Antibody variants against a YbaB/EbfC family nucleoid-associated protein

The target, a YbaB/EbfC family protein from Phycisphaerae (its residues carry no prefix): MFDSLKAAGALAGLMKNKEGLKAAGERVRAKLADLRATGQSGGGAVRVTVDGQMKVLEVKLDPALGKHLFAEEGMAELAGNLIAEAVNDALRQSQMMAQRELAREAEAMGLPDMPGLDKLMGG

The starting antibody Fv (heavy chain H: and light chain L:, each numbered sequentially): VH: QVQLVQSGAEVKKPGASVKVSCKASGYTFTSYPMHWVRQAPGQGLEWMGYIEPSDDYAKYNEKFKGKATMTSDTSASTAYMELSSLRSDDTAVYYCARGYGGDTLFTYWGQGTTVTVSS VL: DIVMTQSPSTLSASVGDRVTITCKASQSIDKYLAWYQQKPGKAPKLLISDAKKLRSGVPSRFSGSGSGTEFTLTISSLQPDDFATYFCQQDNPLPITFGQGTKLEIK

Structure prediction before any mutation:
Amino acid sequence: MFDSLKAAGALAGLMKNKEGLKAAGERVRAKLADLRATGQSGGGAVRVTVDGQMKVLEVKLDPALGKHLFAEEGMAELAGNLIAEAVNDALRQSQMMAQRELAREAEAMGLPDMPGLDKLMGG
Amino acid sequence: QVQLVQSGAEVKKPGASVKVSCKASGYTFTSYPMHWVRQAPGQGLEWMGYIEPSDDYAKYNEKFKGKATMTSDTSASTAYMELSSLRSDDTAVYYCARGYGGDTLFTYWGQGTTVTVSS
Amino acid sequence: DIVMTQSPSTLSASVGDRVTITCKASQSIDKYLAWYQQKPGKAPKLLISDAKKLRSGVPSRFSGSGSGTEFTLTISSLQPDDFATYFCQQDNPLPITFGQGTKLEIK
Repeated sequence: MFDSLKAAGALAGLMKNKEGLKAAGERVRAKLADLRATGQSGGGAVRVTVDGQMKVLEVKLDPALGKHLFAEEGMAELAGNLIAEAVNDALRQSQMMAQRELAREAEAMGLPDMPGLDKLMGG
Repeated sequence: QVQLVQSGAEVKKPGASVKVSCKASGYTFTSYPMHWVRQAPGQGLEWMGYIEPSDDYAKYNEKFKGKATMTSDTSASTAYMELSSLRSDDTAVYYCARGYGGDTLFTYWGQGTTVTVSS
Repeated sequence: DIVMTQSPSTLSASVGDRVTITCKASQSIDKYLAWYQQKPGKAPKLLISDAKKLRSGVPSRFSGSGSGTEFTLTISSLQPDDFATYFCQQDNPLPITFGQGTKLEIK
């Protein structure tokens, strides 16, 4: 009961403070560009670095993996699968960083944590 | 209101498997990752990985790949962790934990499940 | 992996004392450090997030400071309920890593 009433009141306040909400969203977006996460696959044979805005910044391949690409036919498909796995790992970490920064900003504004807050903040 | 209730203590012999459960209530189970953390006797905390119940994606700490398997049952709002090929150094308390906002600020913890592996 | 090193490993203190626990990261983790309290047989309890943010329901005698690679947890006037083990945690990047713990004992 009380949590439902607090959430409704917070949402109403959020809807009335539209400019403050957009400004908070912009602050979060700017901060996310400075954050870094590294995804990996194949025991570290592929490493992918992303920022908090889900931008892939770098892909590193273990030289041993690259050596096999030129020597064996099936290794290209394996390498592609490992790259995809590492990219997806990195992107999930980027999503987690965004959720943290959004939750922190919402808490500073007195808002409860709730699914979909990123869309309300201009995402 | 968020509550994580784990299965009871287990005593196993080396080579066996164990499956620990973590039943969630008080929130939408599919909206938040579930993390697993272990604590060996007299030791610190060690992060094992997480599962996303919405699509069953699991990420493992490299130390536990091949040892741990994380799954979930969304109809039961329950996360599971299975440990295979148990050894005596797998003896620990295993916790499930949920972050504050879908992150890694572990605000909600299960009560812990003690797994003892002895011959 | 980022190594989190706590000091001291064990700290003896009396009720009313001011105590400080230090946590050092092997590389910069900005402000992404949390502090937990754990009593025997219980799950950890989150005390402080983002190095300095006191969590709801945590007594104001607890405070955190630091950024980058060095962080401290301070208890300004130790109470009987504060005798426990304290852990720091870096919570970005993955894998998540914890300090080895500081056991705070009654003198």

All structures and binding effects here come from computation, and none has been measured.

Round 1. Suppose we swap in H:S31→V/L:D91→F. Is that an upgrade? Result: No, a predicted downgrade. Phenylalanine rests against target R100 but loses the backbone hydrogen bond to it, and L:Y32 loses its bond to E101. H:31 remains peripheral, so the light-chain replacement is the likelier cause.

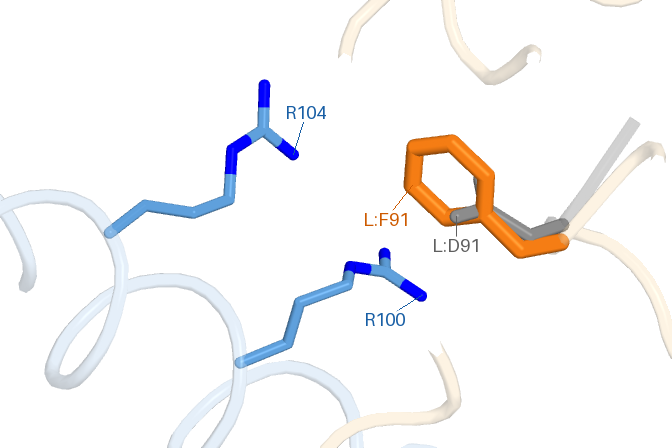
L:D91→F beside R100 and R104, with the old side chain gray, the new one orange and target residues blue. Throughout, dashed lines are the polar contacts of just the one model drawn; a bond that most other predictions lack is treated as absent in the text.

Round 2. Would L:D91→Y/L:N92→F bind any differently from the parent, our best design so far? Result: Yes, far more weakly, by prediction. Two rings replace small polar residues near R100. Crowding is plausible, but the variant cannot be placed reliably on the target, so its contacts are unknown.

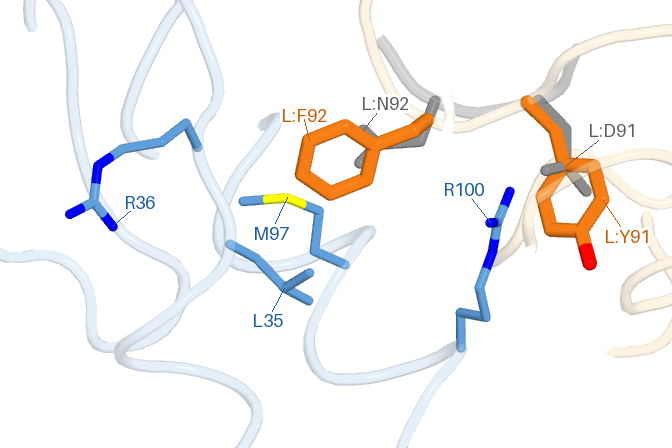
L:D91→Y/L:N92→F laid onto the parent's pose, near L35, R36, M97 and R100.

Round 3. What happens to binding with H:E52→R/L:K31→D? Result: It is predicted to stay put. Arginine trades a salt bridge with R92 for packing against that like charge, while L:D31 removes a positive charge near target K31. These effects may offset each other, helped by new hydrogen bonds to D89 and D113.

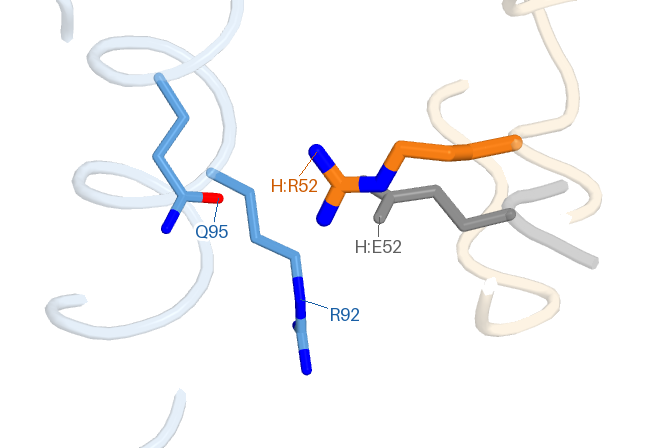
H:E52→R beside target R92 and Q95.

Round 4. Does binding rise after H:G101→V/L:Y32→V/L:D50→I? Result: No, computed binding falls steeply. In the parent, L:Y32 lies against L35, R100 and E101, and L:D50 pairs with R104. Aliphatic side chains supply neither ring nor charge, which may explain the fall, though no dependable pose emerges.

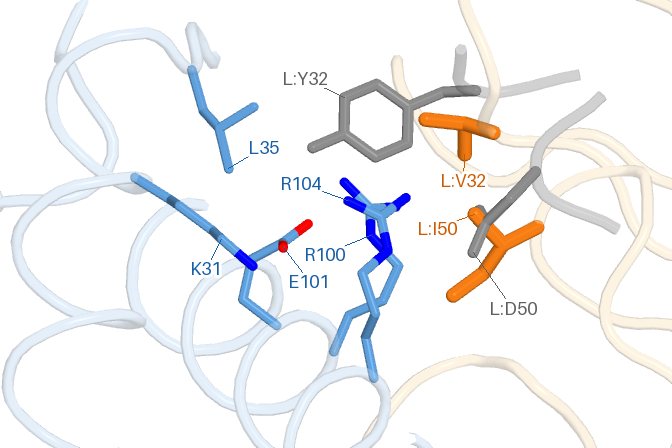
L:Y32→V/L:D50→I among target K31, L35, R100, E101 and R104.

Round 5. Suppose we try H:Y100→F/L:K31→D. Is that an upgrade? Result: No, the prediction is more of a wash. H:F100 meets A103, where tyrosine only grazed E107 and D113. L:D31 and L:D50 gain salt bridges to R104 and R100, respectively, but L:D91 loses its backbone bond to R100, perhaps cancelling the gains.

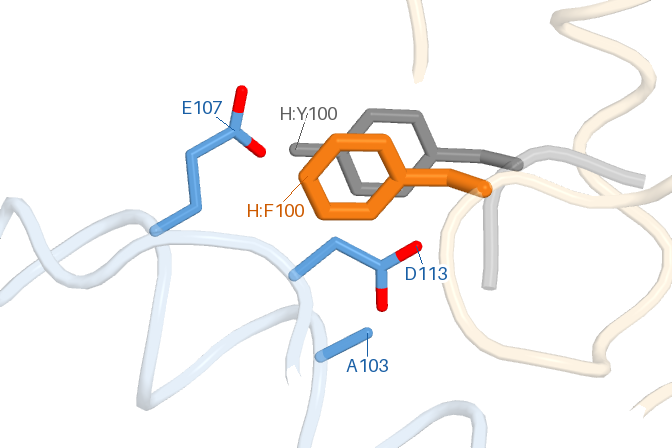
H:Y100→F near target A103, E107 and D113.

Round 6. Would H:Y50→V/L:D91→S bind any differently? Result: Yes, it is expected to bind more weakly. Valine no longer reaches M96, against which the tyrosine ring lay. Serine keeps the backbone bond to R100 but removes a negative charge beside that arginine. Either loss could matter.

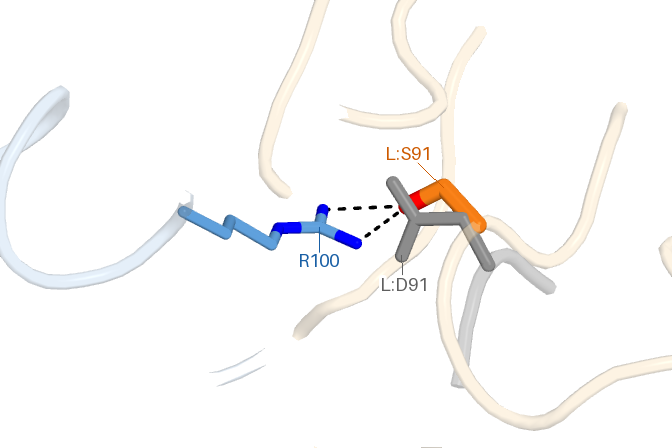
L:D91→S beside target R100.

Round 7. What happens with H:D55→Q/H:G101→F? Result: Predicted binding goes up, and this variant becomes the parent. Glycine hardly met the target, whereas H:F101, in the third heavy-chain binding loop, nestles among A103, A106, L111 through M114, and L117, with backbone bonds to Q99 and D113. Covering this largely nonpolar patch apparently outweighs losing the salt bridge from H:D55 to R92.

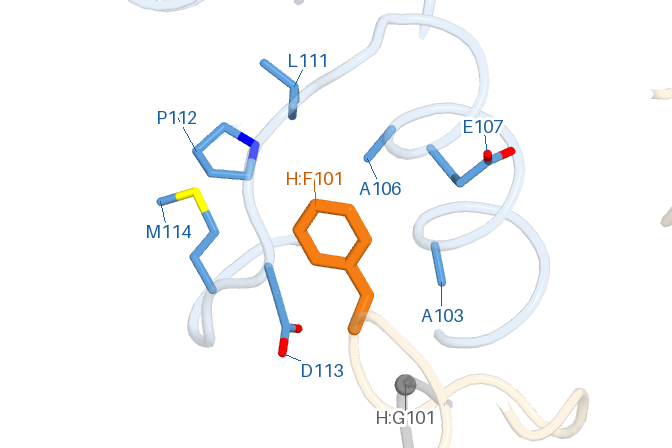
H:G101→F among target A103, A106, E107 and L111 through M114.

Round 8. Does binding rise after H:F101→G/L:L94→V? Result: No, modelled binding falls. Glycine keeps the backbone bonds to Q99 and D113 but surrenders the ring's packing, while valine still touches Q93 as leucine did. The uncovered nonpolar patch is therefore the likelier explanation.

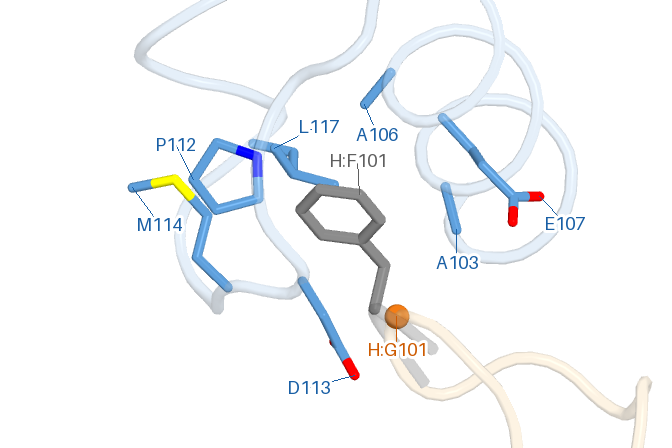
H:F101→G near target A103, A106, P112, M114 and L117.

Round 9. Suppose we introduce H:Q55→D/H:Y57→W. Is that an upgrade? Result: Yes, a predicted upgrade, and both replacements carry forward. Aspartate restores the salt bridge with R92. Tryptophan gives up tyrosine's hydrogen bond to D89 but offers R92 a broader ring, a good partner for arginine's flat, charged tip. We cannot separate their contributions.

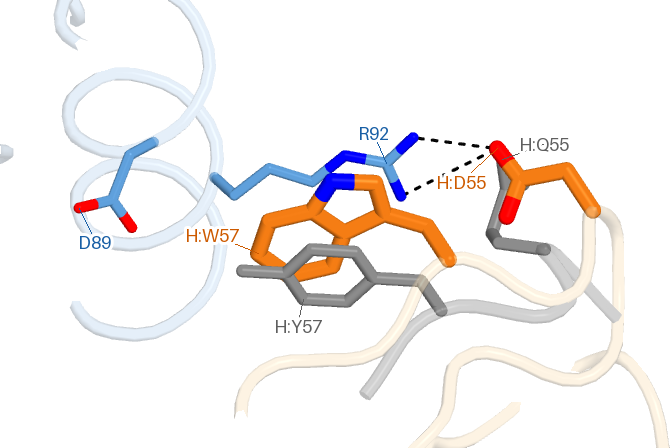
H:Q55→D/H:Y57→W beside target D89 and R92.

Round 10. Would H:W57→Y/H:Y100→W bind any differently from this parent? Result: Yes, far more weakly in the prediction. H:Y57 still lies against R92, but H:W100 loses tyrosine's hydrogen bonds to the backbone of A106 and L111. The pose shifts, and H:F101 loses its Q99 bond and L111 packing. Perhaps the neighboring bulky rings compete for one patch.

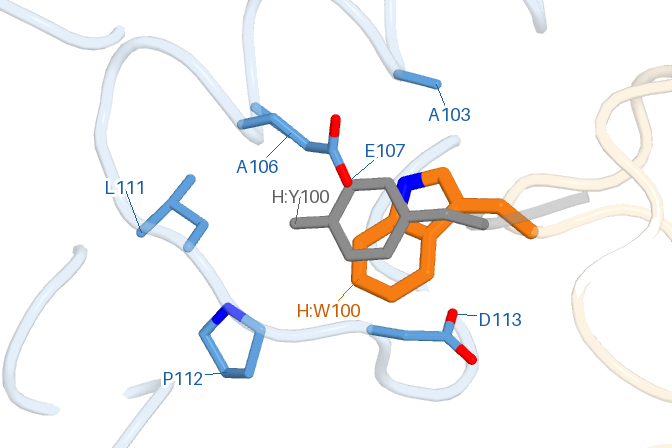
H:Y100→W among target A103, A106, E107 and L111 through D113.

Round 11. What happens with H:Y100→W/H:F101→G/L:R55→K? Result: Computed binding goes up, making this the parent. Tryptophan trades tyrosine's hydrogen bonds for wider packing across A103, A106, E107 and L111 through D113, while glycine keeps the backbone bonds to Q99 and D113. L:K55 forms a salt bridge with E107, where the parent's arginine only packed. Comparison with round 10 suggests that tryptophan needs a small neighbor.

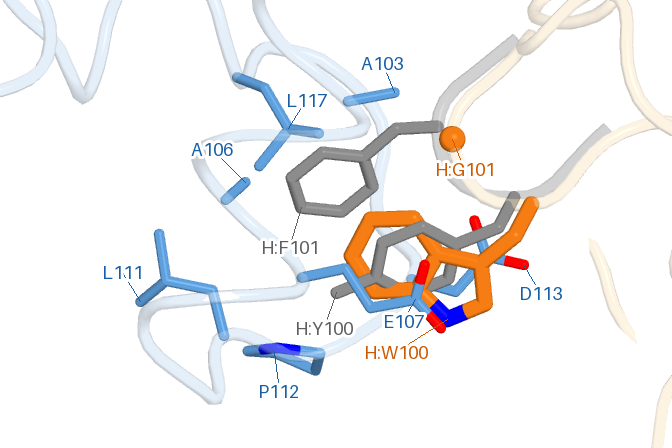
H:Y100→W/H:F101→G among target A103, A106, E107, L111 through D113, and L117.

Round 12. Does binding rise after H:W100→H/H:D103→E/L:Y32→Q? Result: No, it is predicted to fall sharply. Histidine retains only the D113 contact, glutamate leaves the R104 salt bridge to lie against Q99 and R100, and glutamine merely brushes R100. Losing aromatic coverage in both chains probably contributes, though no replacement is isolated.

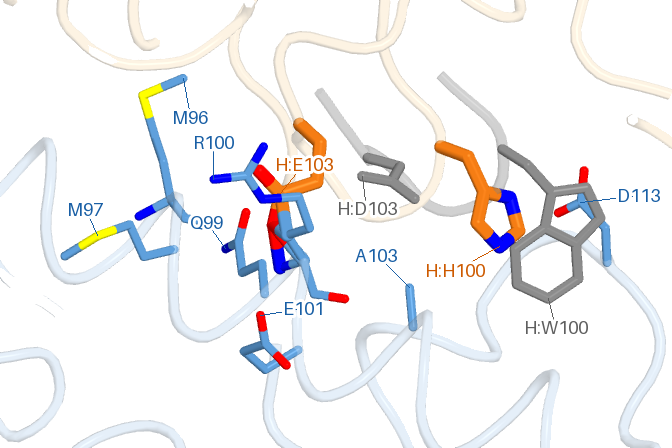
H:W100→H/H:D103→E near target Q99, R100, A103 and D113.

Round 13. Suppose we make H:W100→Y/H:L105→I/L:D91→E. Is that an upgrade? Result: No, a modelled downgrade. Tyrosine bonds to the backbone of L111 and D113 but covers less nonpolar surface. Isoleucine nearly loses touch with R104, and glutamate keeps the R104 salt bridge without the backbone bond to R100. These conservative changes may add up.

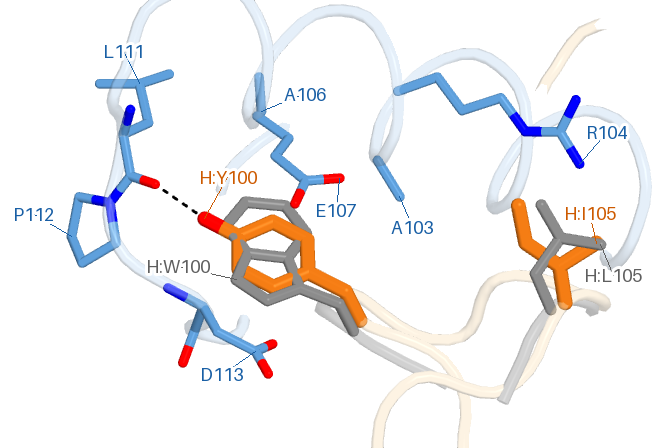
H:W100→Y/H:L105→I near target A103, R104, E107, L111 and D113.

Round 14. Would H:E52→N/H:W57→Y/H:W100→F bind any differently? Result: No, predicted binding is essentially unchanged, and the parent stays. Asparagine gives up a salt bridge to R92, while tyrosine still rests on that arginine. Phenylalanine keeps E107, P112 and D113 but covers less than tryptophan. The contacts do not explain why these losses are tolerated.

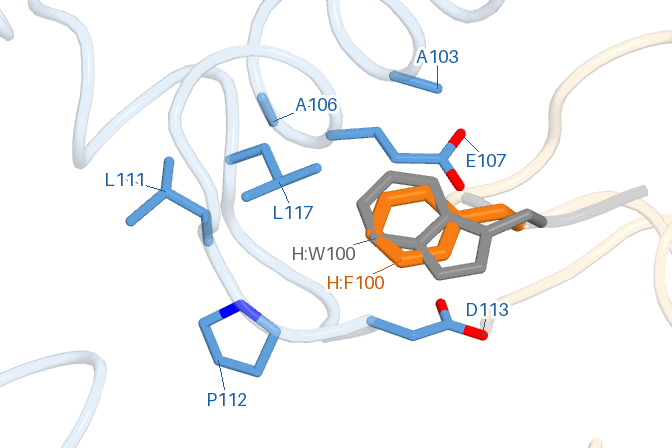
H:W100→F among target A103, A106, E107 and L111 through D113.

Round 15. What happens with H:W100→K/L:K55→A/L:D91→E? Result: Expected binding goes far down. Lysine pairs with D113 but abandons the ring's broad packing, and alanine loses the E107 salt bridge. The pose shifts, and H:Y32 loses its bonds to D113 and M114. Although L:E91 pairs with both R100 and R104, added salt bridges apparently cannot make up the difference.

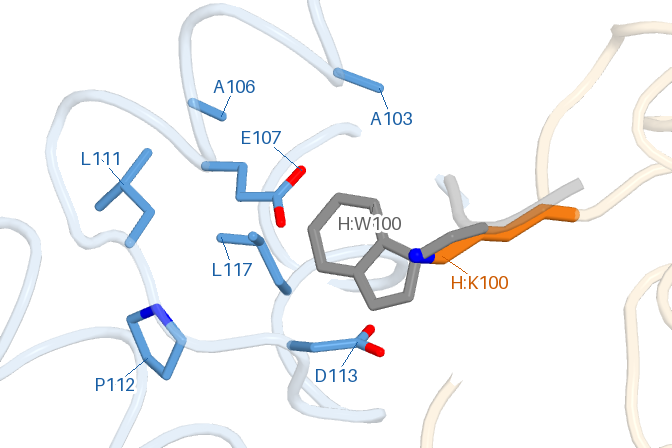
H:W100→K among target A103, A106, E107 and L111 through D113.

Round 16. Does binding rise after L:Y32→V/L:D91→G? Result: No, the prediction shows a large fall. Valine touches R100 but loses L35 and E101, while glycine gives up aspartate's links to R100 and R104. H:D103 also switches from R104 to R100. The ring and the acid together seem to organize this part of the interface.

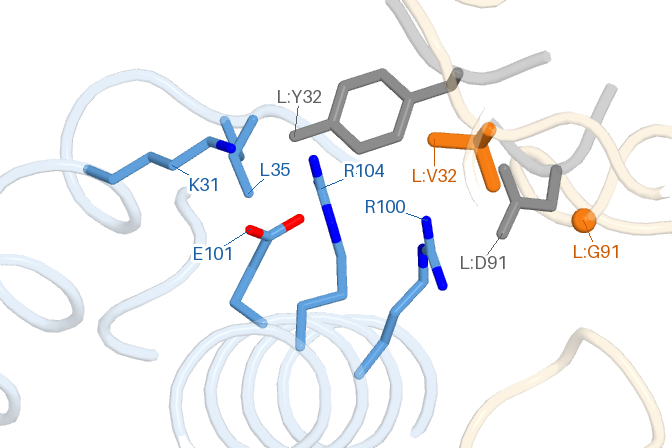
L:Y32→V/L:D91→G among target K31, L35, R100, E101 and R104.

The best design overall comes from round 11 and is predicted to bind far better than the start. Its net replacements are H:Y57→W/H:Y100→W/L:R55→K, giving: VH: QVQLVQSGAEVKKPGASVKVSCKASGYTFTSYPMHWVRQAPGQGLEWMGYIEPSDDWAKYNEKFKGKATMTSDTSASTAYMELSSLRSDDTAVYYCARGWGGDTLFTYWGQGTTVTVSS VL: DIVMTQSPSTLSASVGDRVTITCKASQSIDKYLAWYQQKPGKAPKLLISDAKKLKSGVPSRFSGSGSGTEFTLTISSLQPDDFATYFCQQDNPLPITFGQGTKLEIK

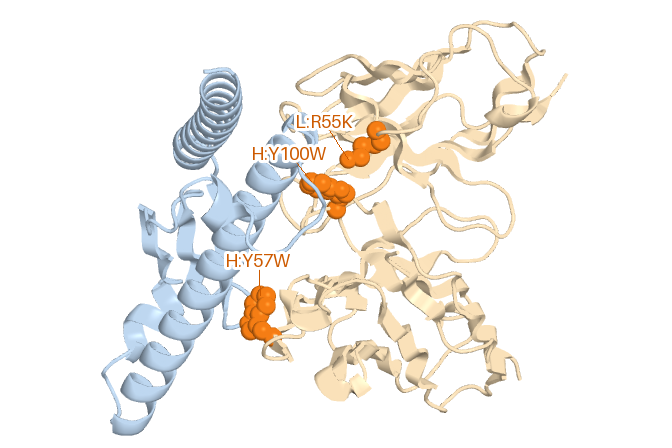
The whole final complex, with the target pale blue, the binder pale orange and side chains that differ from the start as orange spheres.

So what does this target want? Every round combines replacements, so single-position preferences are inferences. The predictions favor an aromatic ring on the patch where helical A103 and A106 meet the loop from L111 to D113. H:W100 beside H:G101 serves, as does H:F101 beside H:Y100, and H:F100 appears tolerated. Backbone bonds from H:101 and a salt bridge from L:K55 to E107 border this patch.

Around the target's arginines, the predictions favor acids together with rings: H:D55 and H:W57 at R92, and L:Y32, L:D50, L:D91 and H:D103 around R100 and R104. They also favor keeping H:Y50 against M96, while H:52 and L:31 look more forgiving. They disfavor pairing H:W100 with H:F101, putting histidine or lysine at H:100, shrinking L:Y32, and replacing L:D91.